User: The target is a Pooideae bifunctional inhibitor/plant lipid transfer protein/seed storage helical domain-containing protein.

Target sequence: MGSTTGASLLRALLFASLFAGFAAHLAAGEKDCYDERDSVIRMCKWTIKKGSPYVIPDMPCRLEVRKVDMPCICRVLTAADERIISPEKLVRCSREAGVALPVGSKCGTYTIVAPAPPSAHA

Starting antibody Fv, numbered sequentially along each chain: VH: QVELVQSGAEVKKPGESLKISCKGSGYTSPYAPVGWVRQAPGKGLEWMGEIDPYSGITEYSPSFQGQVTISADKSISTAYLQWSSLKASDTAMYYCARTDGILDYYEYWGQGTLVTVSS VL: DIALTQPASVSGSPGQSITISCTGTSSDVGGGNYVSWYQQHPGKAPKLMIYEDSKRPSGVSNRFSGSKSGNTASLTISGLQAEDEADYYCSSTGDNGRHIVFGGGTKLTVL

Structure prediction before any mutation:
């Protein structure tokens, strides 16, 4: 039971585990939803862009959100994307379109929180 | 390095048509719309509208809706501003501008195209 | 869309500080809208000086600073120099963020 043999196996298992995780992330993120991410950003820009008040999503935006893999989009947001859109607004937009995302998970750099309770009106 | 190069100055008569161009290079963002800004002689900047050159979707200022057409040919990275029938009041400097994203400011500007409309 | 209100002109002496105001409403300035500032010398294209209320592009002197409070944004130029003599425009968004809106412009004279 040589330490050299054990260290080689450990390094191989560690590398394989890291590579498998990296490859799975790339395959799920890149292949499945890059076009969908760009489409949602384009169709929903008025609702999710930084530098203006939140606007309730219109029907084209809502329909697009319902067609796409929103969890995947949240995983592939880049720093460049987050300079122009707000992940917090994107999560709110998705919820209002009827596609809720799990509380406590990430959308880009934003950790998803429960929505504020609805206001009661007389 | 983003660069916007506009077509040359134009001298036209009322009623004539015109299409001016803005060719861009160095783009990094697929979301970057191209805006058009008018500046009449001695006057301020007026936003005319914008186009997403990838999708062709346009927005127009209410003051210019129906007065001009904004278009793009993404295959040659070029946006256009056109009039079907020029008026003397169209005499102005026209700038194209954009940012590297969908943000609400213009980081890059063309050199301007002076359009003069006179009898 | 409603143009943002700027003073028509301001003046200052070399070395002084001046401030240019830009006033809108809660729908175009005060509602979290990003305000930007442009400098324009005669015969030249506008140059972005301030974006996202207070950020400077690379290559813009730290003598230029931006701020916003309520419905009013401000551009402050410290250590005024002759080359600062130009027209200055603020810009923000209107129509629920669909449109860009400019202020009327301010002519800065350095005396």
């Amino acid at each position: 039971m040589g330490s050299t043999t054990g260290a080689s196996l450990l390094r191989a298992l560690l590398f394989a585990s890291l590579f498998a995780g990296f490859a799975a992330h790339l395959a799920a993120g890149e292949k499945d939803c890059y076009d969908e991410r760009d489409s949602v950003i384009r169709m929903c820009k008025w609702t999710i862009k930084k530098g203006s008040p939140y606007v309730i999503p219109d029907m084209p935006c809502r329909l697009e959100v319902r067609k796409v893999d929103m969890p995947c989009i949240c995983r592939v947001l880049t720093a460049a994307d987050e300079r122009i859109i707000s992940p917090e607004k994107l999560v709110r937009c998705s919820r209002e379109a009827g596609v809720a995302l799990p509380v406590g998970s990430k959308c880009g750099t934003y950790t998803i929180v429960a929505p504020a309770p609805p206001s009661a009106h007389a | 390095q983003v660069e916007l190069v506009q077509s040359g100055a134009e001298v036209k008569k009322p009623g004539e048509s015109l299409k001016i161009s803005c060719k861009g290079s160095g783009y990094t963002s697929p979301y970057a719309p191209v805006g058009w800004v008018r500046q009449a002689p001695g006057k301020g900047l007026e936003w005319m509208g914008e186009i997403d050159p990838y999708s062709g979707i346009t927005e127009y200022s209410p003051s210019f809706q129906g007065q001009v057409t904004i278009s793009a040919d993404k295959s040659i990275s070029t946006a256009y501003l056109q009039w079907s029938s020029l008026k003397a009041s169209d005499t102005a400097m026209y700038y194209c501008a954009r940012t590297d994203g969908i943000l609400d400011y213009y980081e890059y500007w063309g050199q301007g195209t002076l359009v003069t409309v006179s009898s | 869309d409603i143009a943002l209100t700027q003073p028509a002109s301001v003046s200052g002496s070399p070395g002084q500080s001046i401030t240019i105001s830009c006033t809108g409403t809660s729908s175009d300035v005060g509602g979290g809208n990003y305000v930007s500032w442009y400098q324009q010398h005669p015969g030249k294209a506008p140059k972005l000086m301030i974006y996202e209320d207070s950020k400077r592009p690379s290559g813009v002197s730290n003598r230029f600073s931006g701020s916003k409070s309520g419905n009013t944004a401000s551009l402050t130029i410290s250590g005024l120099q002759a080359e600062d003599e130009a027209d200055y425009y603020c810009s923000s968004t209107g129509d629920n963020g669909r449109h860009i809106v400019f202020g009327g412009g301010t002519k800065l004279t350095v005396l």

Advisor: All structures and binding effects here are computed predictions, not measurements.

User: VL G32, in CDR-L1, only grazes target G51 and S52. Is binding impaired by G32Y?

Advisor: Yes, predicted binding is impaired, so the starting design remains the baseline. The variant has no reliable pose, which leaves the cause uncertain; a bulky ring may not fit where glycine does.

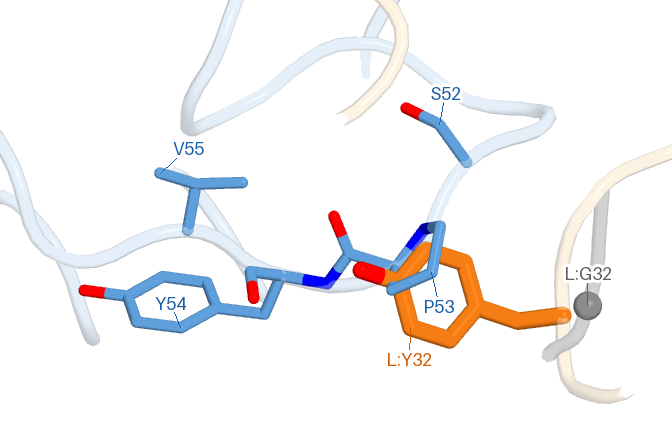
VL G32Y overlaid on the earlier pose near target S52, P53, Y54 and V55, with the old residue gray, the new one orange and the target blue. Throughout, dashed lines are the polar contacts of just the one model drawn; only those that persist from model to model count as bonds in the text.

User: Nearby, VL Y34 rests against target K50 and G51, with a backbone-to-backbone hydrogen bond to G51. Does Y34L compromise recognition?

Advisor: Yes, modelled recognition is compromised, and tyrosine stays. This variant cannot be placed on the target with confidence, so contacts cannot explain the loss.

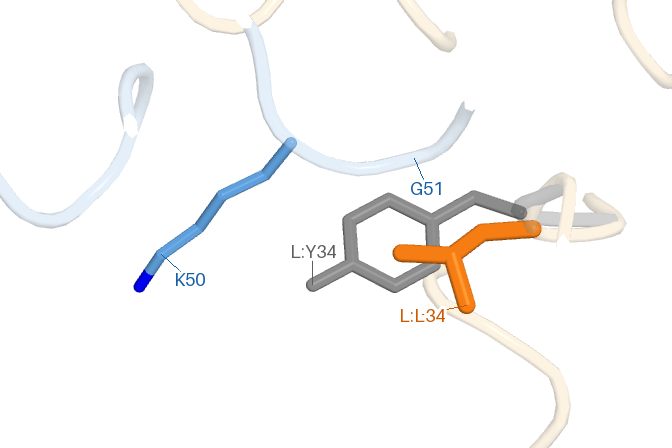
VL Y34L overlaid on the earlier pose, beside target K50 and G51.

User: VH P33, in CDR-H1, makes no consistent target contact. Should I worry that P33W might wreck binding?

Advisor: No, it is predicted to enhance binding greatly, and this variant becomes the baseline. The tryptophan lies against target K45 and W46, probably covering helical surface that proline leaves bare. In CDR-H3, VH I102, L103 and D104 also gain packing against target I41, K50 and K49, respectively.

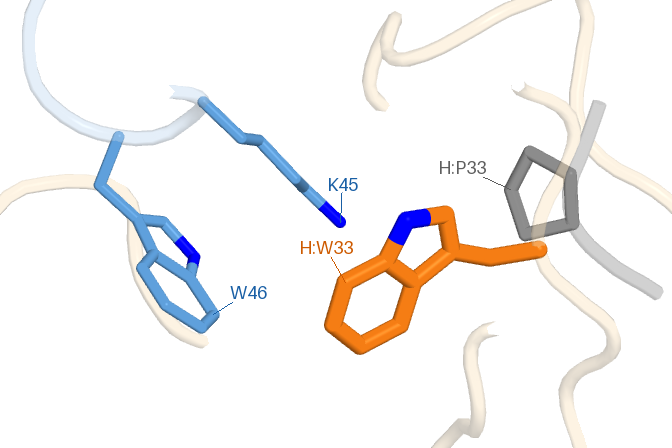
VH P33W with target K45 and W46.

User: VL N96, in CDR-L3, brushes target V55. So if I introduce N96Q, does binding go down?

Advisor: Yes, predicted binding drops, so asparagine stays. The longer amide still only brushes V55, and the contacts offer no clear reason.

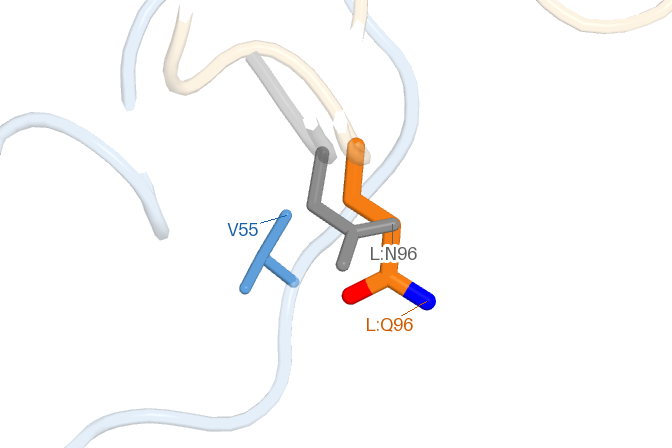
VL N96Q with target V55.

User: VH G101, in CDR-H3, just reaches target I84. Explain whether G101Y gains or loses affinity against the baseline.

Advisor: It loses a great deal of predicted affinity and is dropped. Tyrosine does press against I84, but the backbone hydrogen bond from VH P30 to target R42 disappears. The loop may need glycine's small size or flexibility.

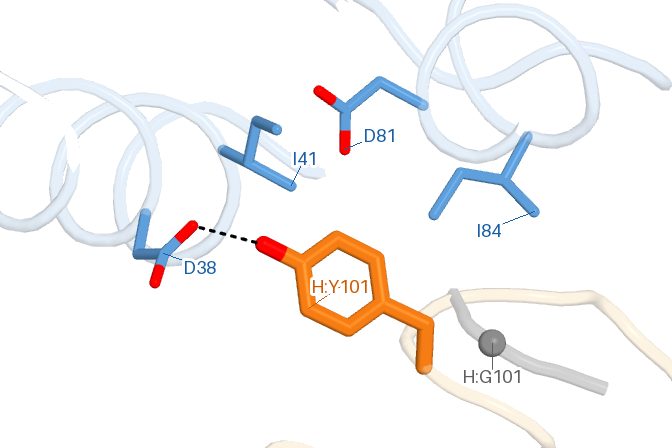
VH G101Y with target D38, I41, D81 and I84.

User: VH I102 nestles among target I41, K45, K49 and I84. Could you tell me whether I102Q loses or gains affinity?

Advisor: It loses computed affinity, so isoleucine stays. The pose shifts, and glutamine only skims target R83 and I84. VH L103 trades target K50 for K45, and VH D100 loses a salt bridge to target R83. A polar amide probably suits this patch of isoleucines and lysine stems poorly.

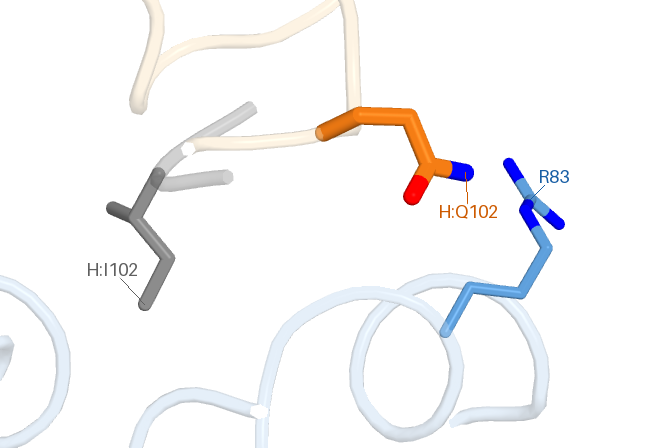
VH I102Q near target R83, with the earlier binder overlaid on the new pose.

User: VH S55, in CDR-H2, has no stable target contact, while VL G32 grazes target G51 and S52. Is binding impaired by VH S55T/VL G32S?

Advisor: Not at all; predicted binding is enhanced, and both edits join the baseline. VH T55 meets target R42, perhaps through its added methyl, while VL S32 still grazes the same pair. Elsewhere, VH I57 gains contact with target W46, VL T93 meets target S52, and VL R98 forms a salt bridge with target D58. Neither edit can be credited alone.

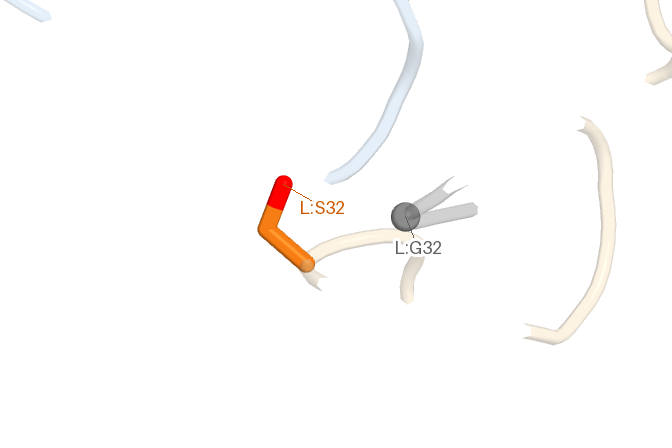
VL G32S, with no target residue close enough to draw.

User: VH L103 leans on target K50 and I84. Does L103E compromise recognition?

Advisor: Yes, modelled recognition is severely compromised, and leucine stays. Glutamate keeps the I84 contact but loses K50, despite their opposite charges. This suggests the site favors nonpolar packing over a charged partner for the lysine.

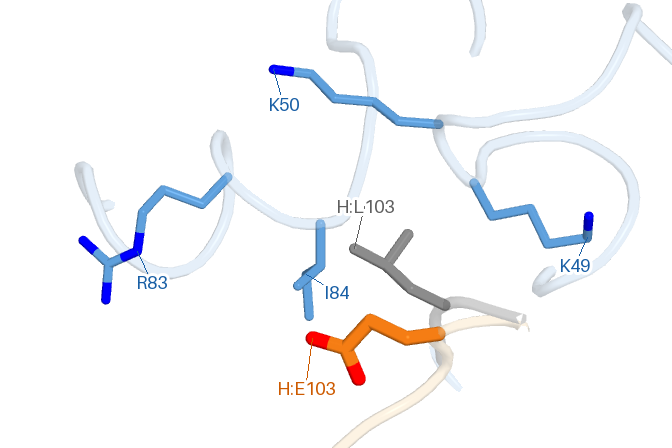
VH L103E with target K49, K50, R83 and I84.

User: In the current baseline, VH D100 of CDR-H3 has no persistent target contact. I'm worried D100R might wreck binding. Should I be?

Advisor: No, binding is expected to improve, and D100R enters the baseline. Arginine makes no lasting contact either. Target R42 gains a salt bridge with VH D52 and loses its hydrogen bond to the VH P30 backbone. The benefit may be indirect, through loop shape or overall charge.

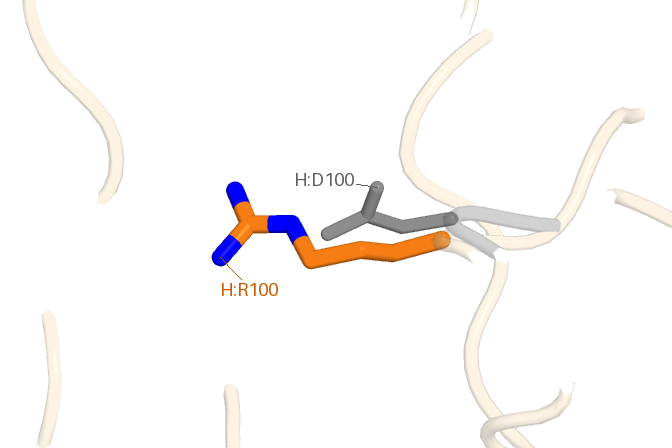
VH D100R, with no target residue near enough to show.

User: VL R98, in CDR-L3, lies against target W46 and forms a salt bridge with target D58. If I introduce R98K, does binding go down?

Advisor: No, predicted binding holds about steady, and the baseline is unchanged. Lysine keeps the W46 contact without the salt bridge, suggesting that the bridge adds little.

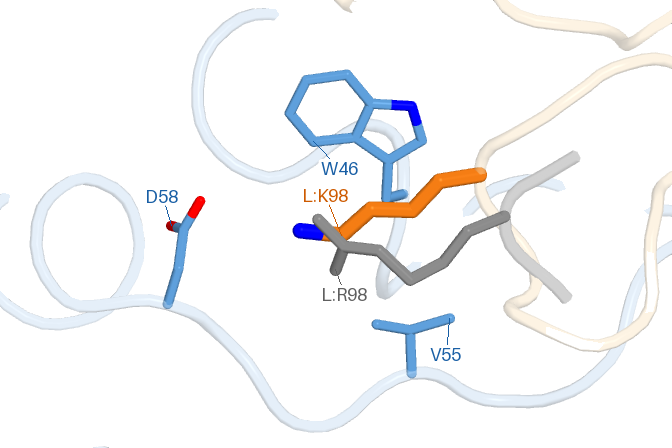
VL R98K with target W46, V55 and D58.

User: VL Y34 still contacts target K50 and G51 and bonds to the G51 backbone. Explain whether Y34D gains or loses affinity.

Advisor: Neither; computed affinity is roughly conserved, and the baseline keeps tyrosine. Aspartate gives up K50 but retains both the packing and the backbone bond with G51, so the ring appears dispensable here.

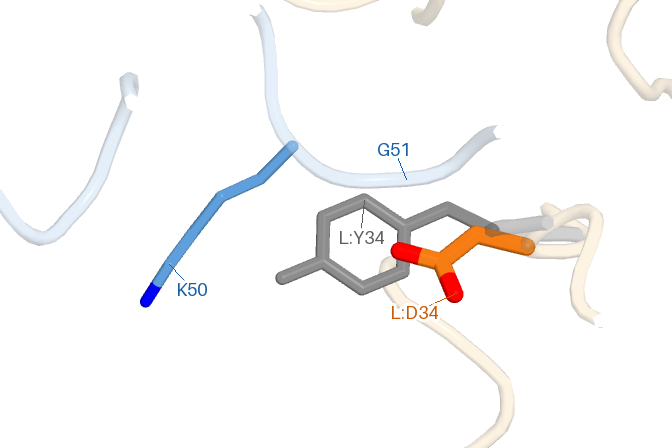
VL Y34D with target K50 and G51.

User: VH I102 still sits among target I41, K45, K49 and I84. Does I102W lose or gain affinity relative to the baseline?

Advisor: It loses predicted affinity heavily and is dropped. Tryptophan keeps those neighbors and adds target I85, while VH P30 regains its bond to target R42 and VL N96 settles against target V55. However, VH T55, VH I57 and VL T93 lose contact with target R42, M43 and S52, respectively. The large ring may disturb the surrounding fit.

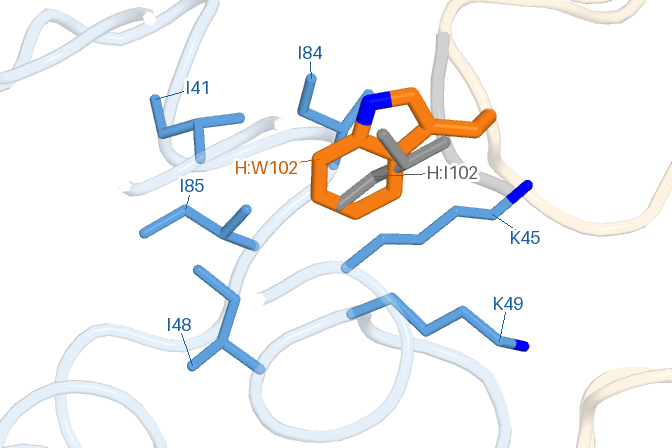
VH I102W with target I41, K45, I48, K49, I84 and I85.

User: Back at VL Y34, with its packing against target K50 and G51 and its backbone bond, is binding impaired by Y34W?

Advisor: No, predicted binding is preserved, and the baseline stands. Tryptophan makes the same contacts. Since aspartate is also tolerated, the backbone bond may matter more than the side chain. Leucine, tried on an earlier baseline, remains unexplained.

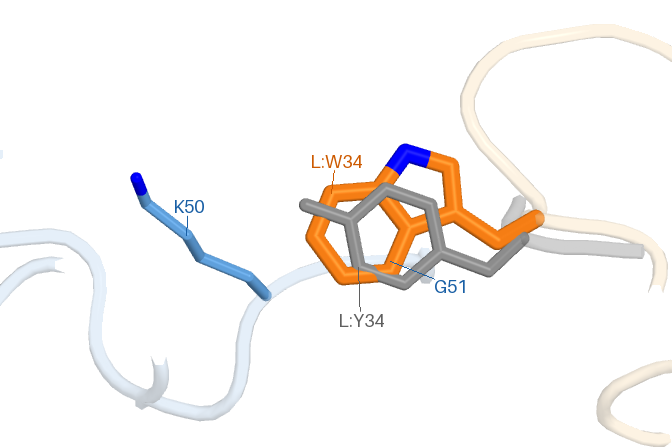
VL Y34W with target K50 and G51.

User: VL N33, in CDR-L1, lightly touches target G51, S52 and P53. Does N33S compromise recognition?

Advisor: No, modelled recognition is essentially unaffected, and asparagine stays. Serine touches the same loop just as lightly, so this side chain probably contributes little.

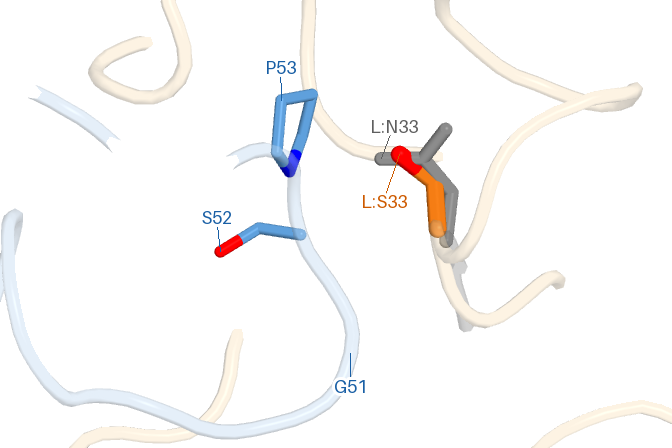
VL N33S with target G51, S52 and P53.

User: Which design is best overall, and what does this target want from a binder?

Advisor: The best carries VH P33W/S55T/D100R and VL G32S. It is predicted to bind far better than the start, with a confidently modelled interface.

Its sequence: VH: QVELVQSGAEVKKPGESLKISCKGSGYTSPYAWVGWVRQAPGKGLEWMGEIDPYTGITEYSPSFQGQVTISADKSISTAYLQWSSLKASDTAMYYCARTRGILDYYEYWGQGTLVTVSS VL: DIALTQPASVSGSPGQSITISCTGTSSDVGGSNYVSWYQQHPGKAPKLMIYEDSKRPSGVSNRFSGSKSGNTASLTISGLQAEDEADYYCSSTGDNGRHIVFGGGTKLTVL

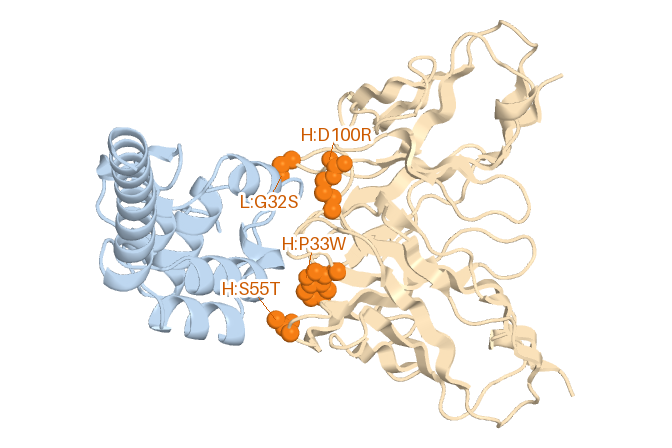
The final complex, with the target pale blue, the binder pale orange and side chains that differ from the start as orange spheres.

The predictions favor a large aromatic at VH 33 against target K45 and W46, glycine at VH 101, and medium-sized aliphatic side chains at VH 102 and 103 around target I84 and the nearby lysines. Around this core, acidic VH E50, D52 and D104 pair with target K45, R42 and K49, and VH Y31 hydrogen-bonds to target D38, though no variant tests these positions. Arginine is favored at VH 100, as is VH T55 together with VL S32.

VL 34 holds the target G51 backbone and accepts tyrosine, tryptophan or aspartate, while VL 98 reaches target W46 with arginine or lysine. The predictions disfavor tyrosine at VH 101 or VL 32, glutamine or tryptophan at VH 102, glutamate at VH 103, glutamine at VL 96 and, at least in the starting design, leucine at VL 34.